# Replacements in a nanobody directed at toxin RelE

The target was toxin RelE from unclassified Candidatus Heimdallarchaeota, possibly a single domain of it.

Target sequence: MVKNHEFEVFLLPIASKELERLPKKIQKQIKDFLKNLNQPLLVSSRKLKGADDTYRVRIGDYRVLYKIYFEENIVVIIKIAHRKHAYK

Starting nanobody, numbered sequentially like the target: QVQLVESVGGLVQPGDSLRLSCAASGPTFSDYDFAWFRQVPGKEREFVSHIARDGTIDYADSVEGRFTISRDSAKRTVYLQMNTLAPEDTAAYYCAATLLYLLNPDSGRLYSSWGQGTLVTVSS

Folding the sequences together gives this model.
Amino acid sequence: MVKNHEFEVFLLPIASKELERLPKKIQKQIKDFLKNLNQPLLVSSRKLKGADDTYRVRIGDYRVLYKIYFEENIVVIIKIAHRKHAYK
Amino acid sequence: QVQLVESVGGLVQPGDSLRLSCAASGPTFSDYDFAWFRQVPGKEREFVSHIARDGTIDYADSVEGRFTISRDSAKRTVYLQMNTLAPEDTAAYYCAATLLYLLNPDSGRLYSSWGQGTLVTVSS
Repeated sequence: MVKNHEFEVFLLPIASKELERLPKKIQKQIKDFLKNLNQPLLVSSRKLKGADDTYRVRIGDYRVLYKIYFEENIVVIIKIAHRKHAYK
Repeated sequence: QVQLVESVGGLVQPGDSLRLSCAASGPTFSDYDFAWFRQVPGKEREFVSHIARDGTIDYADSVEGRFTISRDSAKRTVYLQMNTLAPEDTAAYYCAATLLYLLNPDSGRLYSSWGQGTLVTVSS
């Protein structure tokens, strides 16, 4: 299998804190998805209008917002939030 | 802004052990993830190990089972215990730190703070 870290993936500090608050099973599910973002063009997700190279994907009851920097080969995880957020 | 200072390395024989330490001074130690990298002159820098603030640890395949990374918040220090050293472990070893949570800790470009490096020589 190819591997190789074609893109480096990291979470901004606020996204990493959001992830740590989640139940461990959900943390693992989200981390497993994030590992696939090393090849972000192979991932199916919704591109957001009005923001360059910014995407949103649903994982269970949560949404993950990320941005791809193609020139730097980086994917930045910006936010992880429950999809029903009246108070967030 | 964290400053990192590695311990003095050394010259050792194959099979020996050596422990490196990396003292971190400056802002909050607990907010950083740390890594060790090594470099042989003329070659690209190589990942050795990473320890996250939550205790998650990663090793390069070439050192797993022989090297152990740890961190001590009270002493603000990161350690690399290197056992069963071989000539191919000869390199300058560097401690590095980042505030980012990296899913790919084996790349050095997202570490913002680096130590000066310390030479470990394993004679052949």

All structures and binding changes described here were predicted by computation, and none was observed experimentally.

## Tyrosine 101 to phenylalanine

In the binder's CDR3 loop, Tyr101 formed a backbone hydrogen bond with target Leu11, packed against Leu11 and Ser16, and hydrogen-bonded to Lys31. With phenylalanine there, predicted binding was greatly reduced, and the complex could not be modelled reliably. Phenylalanine lacks only the hydroxyl, suggesting that the bond to Lys31 mattered. The starting sequence remained the working design.

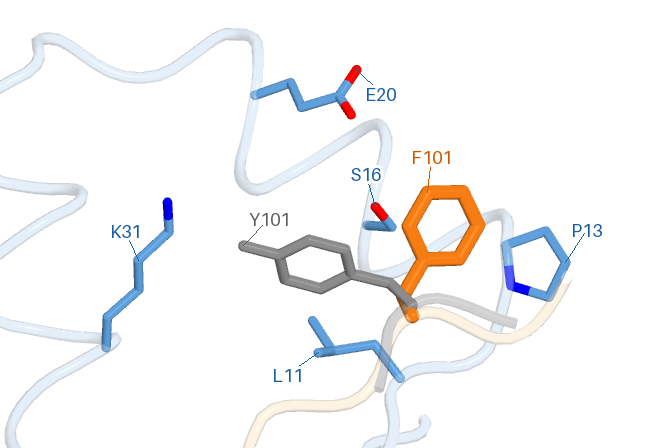
Tyrosine 101 to phenylalanine near target Leu11, Ser16 and Lys31, with the old side chain gray, the new one orange and target residues blue. Dashes in these pictures mark polar contacts in a single prediction; the description keeps to bonds found in a majority of the models.

## Leucine 99 to isoleucine and tyrosine 101 to asparagine

Binder Leu99 only grazed target Pro13, whereas Tyr101 engaged Leu11, Ser16 and Lys31. The variant ranked far worse and had no dependable binding mode. Asparagine is probably too short to substitute for the ring and its hydroxyl, although isoleucine may have contributed.

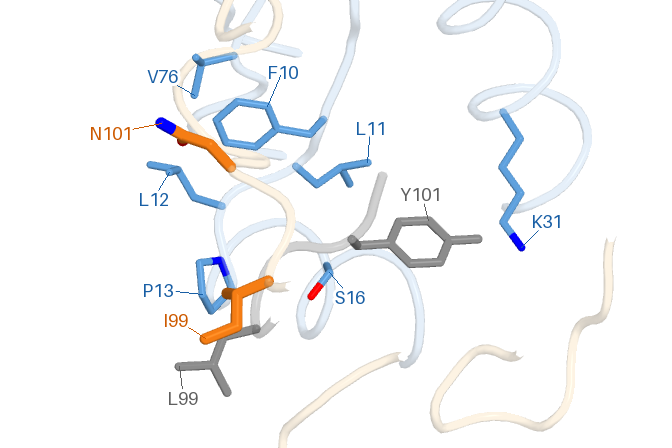
Leucine 99 to isoleucine and tyrosine 101 to asparagine, overlaid on the earlier pose near target Leu11, Pro13 and Lys31.

## Leucine 102 to proline and serine 107 to threonine

In CDR3, Leu102 rested on target Phe10, and Ser107 touched and hydrogen-bonded to Glu8. The pair was computed to be highly unfavorable, leaving the binder's placement uncertain. Proline may have distorted the backbone lying along the target strand, but its effect was not separated from that of threonine.

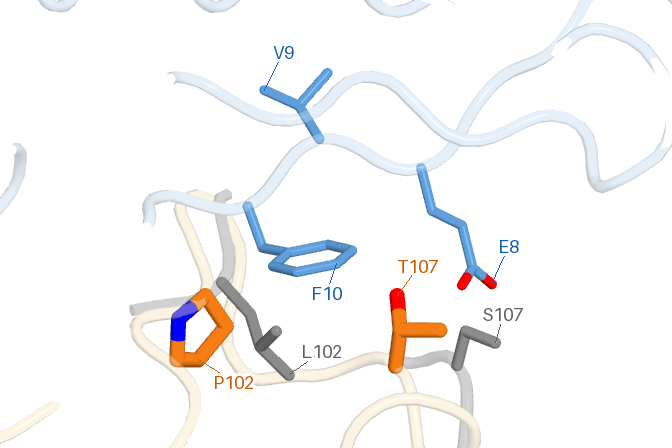
Leucine 102 to proline and serine 107 to threonine beside target Glu8, Val9 and Phe10.

## Leucine 103 to proline and arginine 109 to tyrosine

Binder Leu103 paired its backbone with target Val9 and packed against Val9, Leu11 and Leu34. Arg109 lay against Glu8 and Ile74, formed a salt bridge with Glu8, and hydrogen-bonded to the backbone of Glu72 and Asn73. This variant was expected to be a much weaker binder, and no reliable complex emerged. Proline has no amide hydrogen for strand pairing and tyrosine has no positive charge, so either could have been responsible.

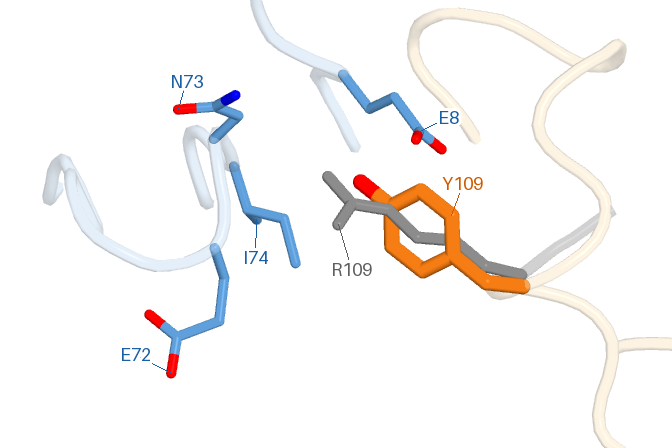
Arginine 109 to tyrosine, overlaid on the earlier pose near target Glu8, Glu72, Asn73 and Ile74.

## Asparagine 104 to glycine

Asn104 of CDR3 touched target Glu8 and hydrogen-bonded to the Val9 backbone. Glycine was expected to hurt substantially, and the model settled on no clear pose. Removing the side chain probably cost contact surface and loosened the loop.

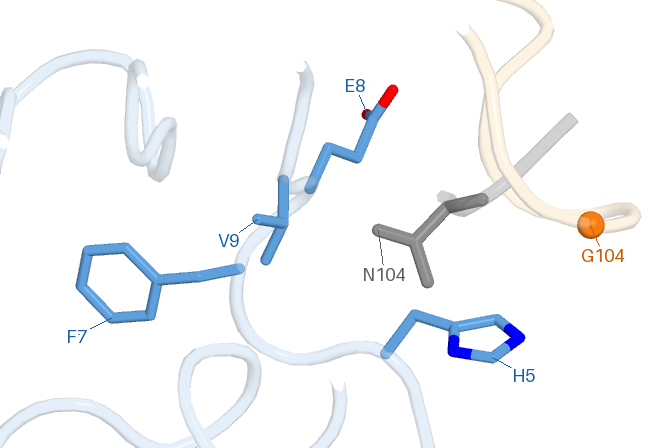
Asparagine 104 to glycine, overlaid on the earlier pose near target Phe7, Glu8 and Val9.

## Leucine 100 to phenylalanine and arginine 109 to threonine

Binder Leu100 packed against target Phe10, while Arg109 reached Glu8 and residues 72 to 74. Predicted binding fell sharply, with no trustworthy interface. Threonine has neither the length nor the charge of arginine, though the larger ring at position 100 may also have fitted poorly.

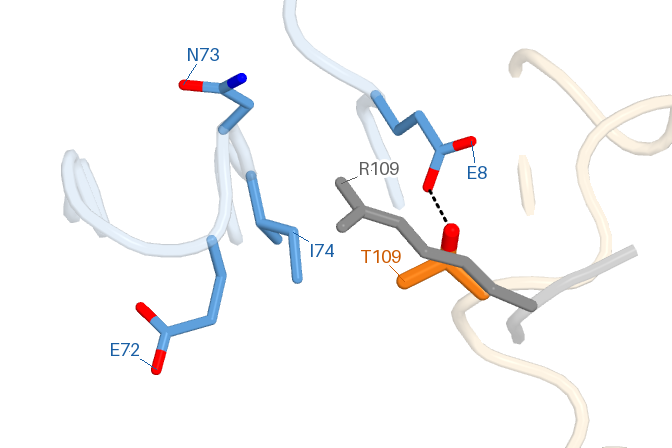
Arginine 109 to threonine near target Glu8, Glu72, Asn73 and Ile74.

## Isoleucine 57 to threonine and asparagine 104 to arginine

Ile57 in CDR2 had no persistent target contact, and Asn104 met target Glu8 and Val9. The variant ranked much worse and could not be placed with confidence. A long, charged side chain may not suit position 104, but an indirect effect of threonine could not be excluded.

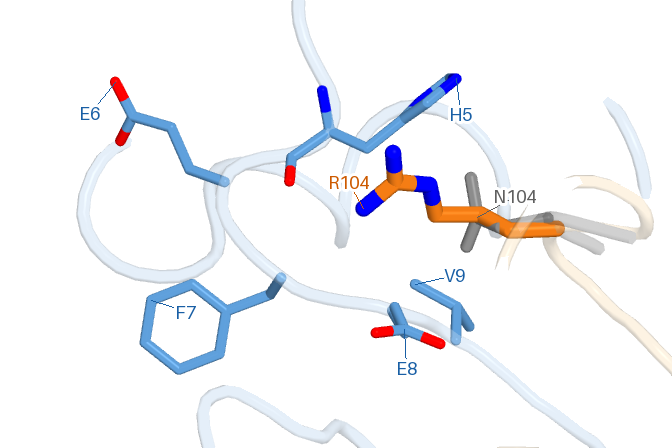
Asparagine 104 to arginine, overlaid on the earlier pose near target Phe7, Glu8 and Val9.

## Tyrosine 101 to valine and leucine 110 to isoleucine

Binder Tyr101 spanned target Leu11, Ser16 and Lys31, and Leu110 lay on Phe10. Together the replacements were computed to be strongly unfavorable, and the binding mode was unresolved. Valine, lacking both ring and hydroxyl, was the likelier cause, although isoleucine was not tested alone.

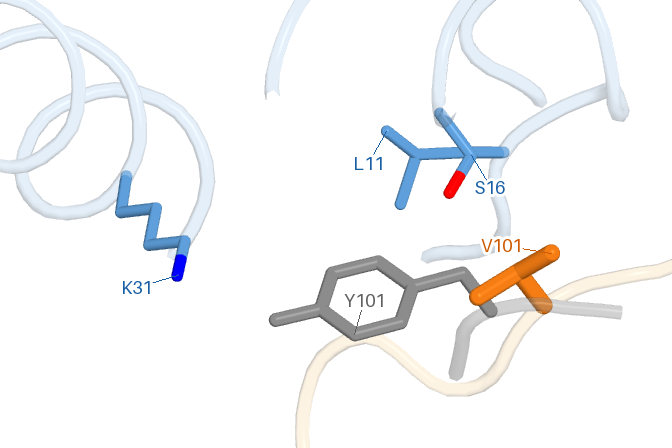
Tyrosine 101 to valine near target Leu11, Ser16 and Lys31.

## Arginine 109 to tyrosine

Binder Arg109, the partner of target Glu8 and residues 72 to 74, was now replaced on its own. Tyrosine greatly reduced predicted binding and gave no credible pose. This replacement was therefore damaging even without proline at 103, probably because tyrosine cannot supply both a salt bridge and several hydrogen-bond donors.

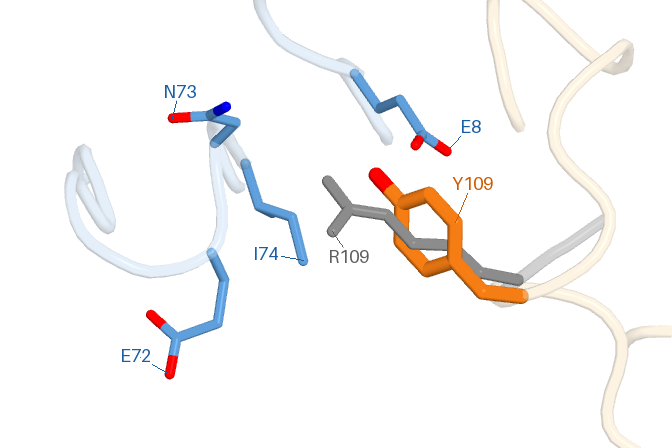
Arginine 109 to tyrosine, superposed on the earlier pose beside target Glu8 and Glu72 to Ile74.

## Aspartate 106 to alanine

Asp106 of CDR3 made no lasting contact with the target. Alanine improved predicted binding, and this variant became the working design. The new residue had no stable contact either, so the contacts did not explain the gain. Removing a negative charge from a loop that faces target Glu8 may have helped.

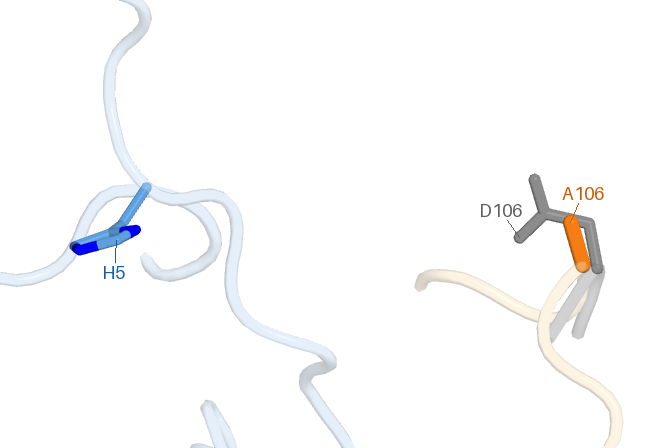
Aspartate 106 to alanine, shown with target His5.

## Arginine 53 to proline

Arg53 in CDR2 brushed target Ser16. The proline variant was expected to bind much more weakly, and its orientation on the target was uncertain. So slight a contact hardly explained this, but proline may have bent CDR2 or removed a useful charge.

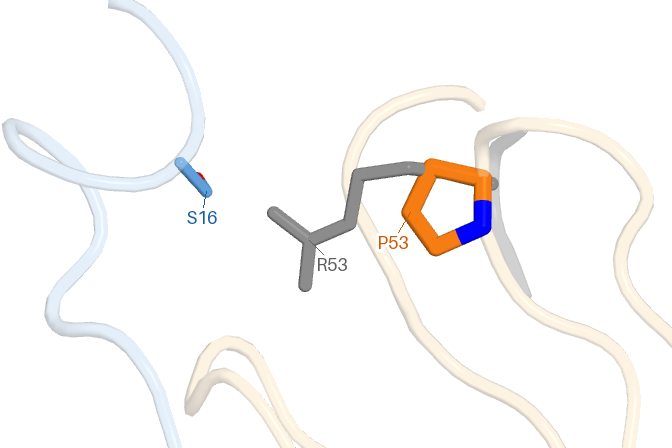
Arginine 53 to proline, overlaid on the earlier pose near target Ser16.

## Threonine 56 to serine and serine 107 to threonine

Binder Thr56 had marginal contact with target Lys31, and Ser107 hydrogen-bonded to Glu8. Although both replacements were conservative, the variant ranked far worse, without a well-defined complex. Both variants carrying Thr107 had fared badly, hinting that its extra methyl was poorly accommodated, but neither isolated it.

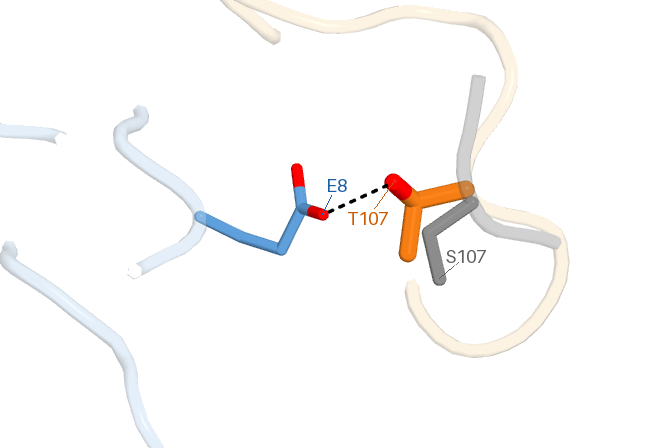
Serine 107 to threonine beside target Glu8.

## Aspartate 33 to alanine and asparagine 104 to leucine

Asp33 in CDR1 had no regular target contact, and Asn104 hydrogen-bonded to the backbone of target Val9. Predicted binding was greatly improved, and both replacements entered the working design. Leu104 packed against target Lys35 and Asn38 instead. Binder Arg53 gained a salt bridge with Glu20, while Ser107 stopped packing on Glu8. The new packing may have compensated for the lost hydrogen bond, and removing Asp33 may have freed Arg53, but the two effects were not separable.

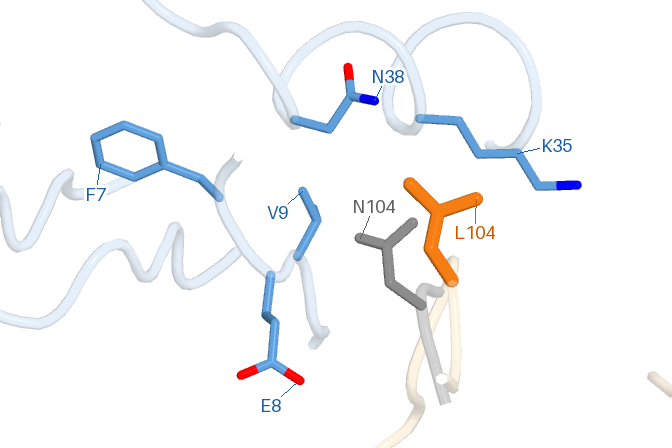
Asparagine 104 to leucine among target Glu8, Val9, Lys35 and Asn38.

## Serine 30 to aspartate and leucine 104 to asparagine

Ser30 in CDR1 did not consistently touch the target, and Leu104 lay against target Lys35 and Asn38. This variant was expected to be a stronger binder and became the working design. Asn104 again contacted Glu8 and the Val9 backbone, whereas Asp30 found no stable partner. Binder Asp31 gained a salt bridge with target Lys17, and Leu100 reached Leu12, but Leu103 lost its packing on Leu11 and Lys31.

Added negative charge may have drawn CDR1 toward Lys17, though neither replacement could be credited alone. Since leucine proved dispensable, the preceding gain may have owed much to Ala33.

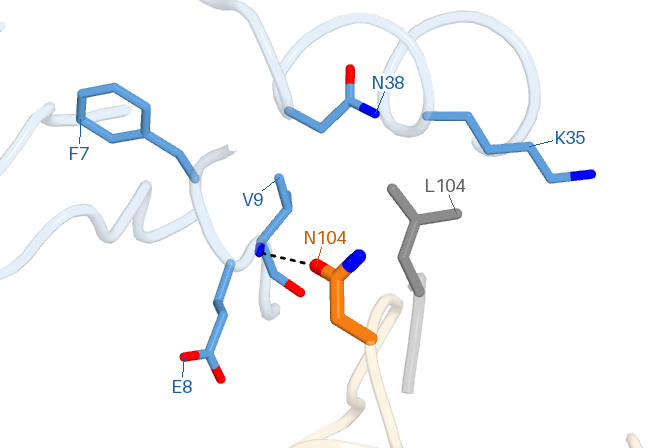
Leucine 104 to asparagine among target Glu8, Val9, Lys35 and Asn38.

## Aspartate 31 to glutamate and tyrosine 101 to arginine

Binder Asp31 formed the salt bridge with target Lys17, and Tyr101 contacted Leu11, Ser16 and Lys31. The pair was expected to hurt considerably. Glu31 kept the bridge and Arg101 kept the contacts with Leu11 and Ser16, but the arginine placed a positive charge beside target Lys31.

Binder Asp54 lost its salt bridge with that lysine and lay near Glu20. Arg53 packed on Glu20 but approached the like-charged Lys17, and Asn104 lost its contacts with Glu8 and Val9. Repulsion from Arg101 plausibly disturbed this network, although Glu31 may have contributed.

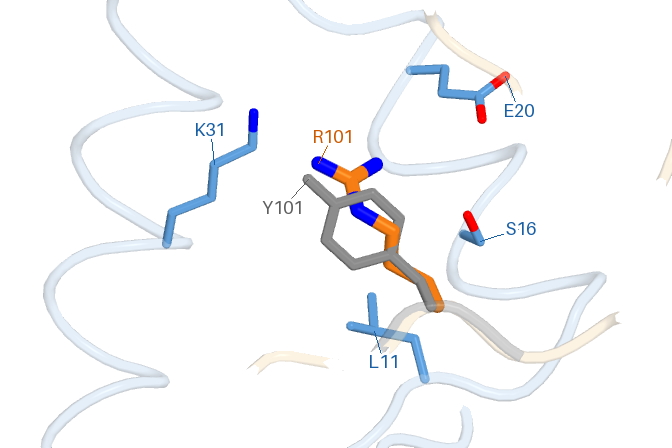
Tyrosine 101 to arginine near target Leu11, Ser16, Glu20 and Lys31.

## Tyrosine 101 to serine and leucine 103 to isoleucine

Binder Tyr101 reached from target Leu11 to Lys31, and Leu103 paired with Val9 while packing on Val9 and Leu34. The variant ranked much worse. Both backbone pairings survived, Ser101 hydrogen-bonded to Ser16, and Ile103 added contacts with Leu11 and Lys35. However, position 101 no longer reached Lys31, binder Asp31 and Arg53 lost Lys17, and Leu100 lost Leu12. The new contacts apparently could not offset these losses, though the two replacements' shares were unknown.

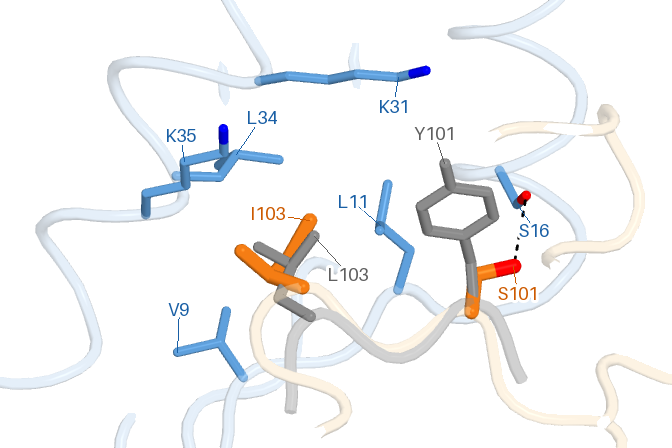
Tyrosine 101 to serine and leucine 103 to isoleucine near target Val9, Leu11, Ser16, Lys31 and Leu34.

## Tyrosine 101 to glutamate

Binder Tyr101 both packed against and hydrogen-bonded to target Lys31, besides contacting Leu11 and Ser16. Glutamate was computed to be very unfavorable and yielded no convincing complex. A charge complementary to the lysine was apparently insufficient. Together with the phenylalanine result, this suggested a need for both ring and hydroxyl.

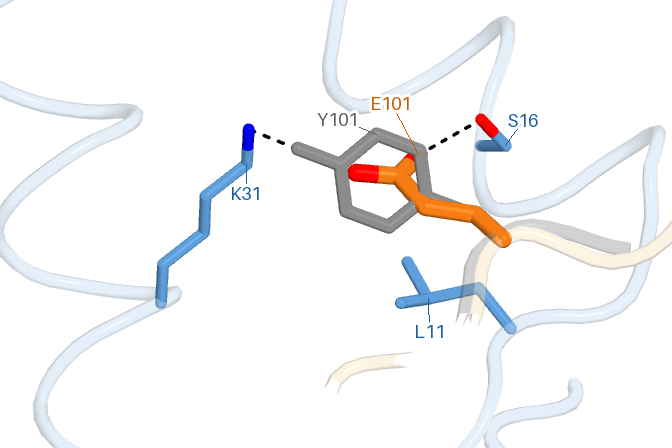
Tyrosine 101 to glutamate near target Leu11, Ser16 and Lys31.

## Aspartate 54 to serine and leucine 103 to tyrosine

Asp54 in CDR2 formed a salt bridge with target Lys31, and Leu103 sat against Val9 and Leu34. Predicted binding was markedly reduced, and the pose was indeterminate. Loss of the charge pair, crowding by the larger tyrosine, or both could have been the cause.

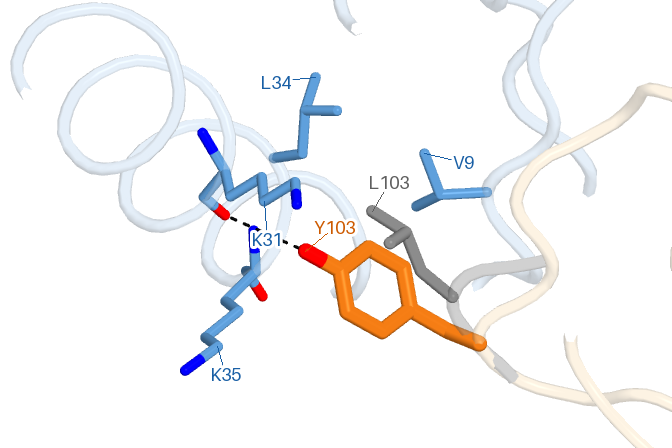
Leucine 103 to tyrosine near target Val9, Lys31, Leu34 and Lys35.

## Leucine 100 to aspartate

Binder Leu100 packed against target Phe10 and Leu12. With aspartate, the design was expected to be a far weaker binder, and no arrangement was predicted with confidence. Placing a carboxylate on this nonpolar surface probably sacrificed packing and incurred a desolvation cost.

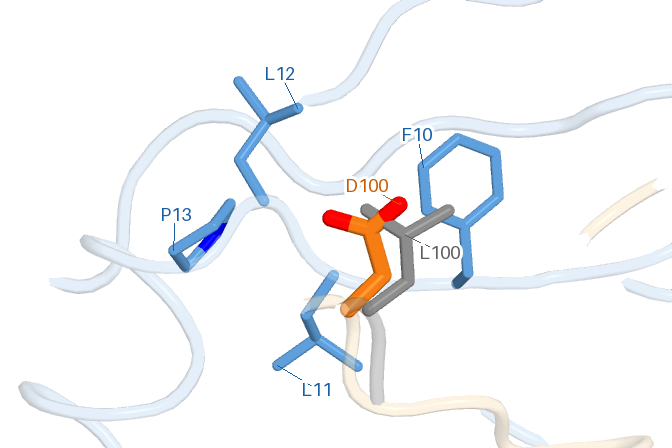
Leucine 100 to aspartate beside target Phe10, Leu11, Leu12 and Pro13.

## Final design and what the predictions favored

The best design carried serine 30 to aspartate, aspartate 33 to alanine and aspartate 106 to alanine, with position 104 restored to asparagine. It ranked far better than the start, and its interface was predicted with confidence.

Final sequence: QVQLVESVGGLVQPGDSLRLSCAASGPTFDDYAFAWFRQVPGKEREFVSHIARDGTIDYADSVEGRFTISRDSAKRTVYLQMNTLAPEDTAAYYCAATLLYLLNPASGRLYSSWGQGTLVTVSS

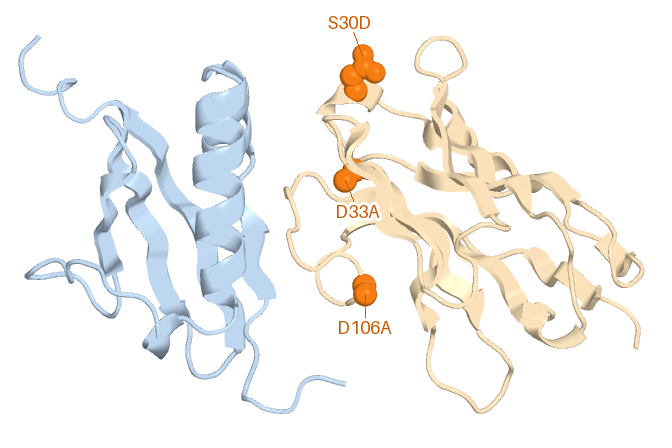
The final complex, with the target pale blue, the binder pale orange and side chains differing from the start as orange spheres.

The predictions favored a CDR3 that paired with the target strand through the backbones of binder residues 101 and 103. Tyrosine was the preferred residue at 101, covering target Leu11 and Ser16 while hydrogen-bonding to Lys31. Leucines at binder positions 100, 102 and 110 covered target Phe10, and Leu103 lay against Val9 and Leu34. Binder Arg109 supplied the charge and donors for target Glu8 and the Glu72–Asn73 backbone, supported by Ser107 at Glu8. Position 104 accepted asparagine or leucine. Salt bridges from binder Asp31, Arg53 and Asp54 to target Lys17, Glu20 and Lys31, respectively, completed the interface.

The clearest replacements to avoid were loss of Tyr101 or Arg109, aspartate at 100, glycine at 104 and proline at 53. Prolines within the paired stretch and threonine at 107 were also suspect, though tested only in combination. All three retained replacements altered charge at positions without stable target contact, so the predictions favored preserving the CDR3 contacts and adjusting the charges around them.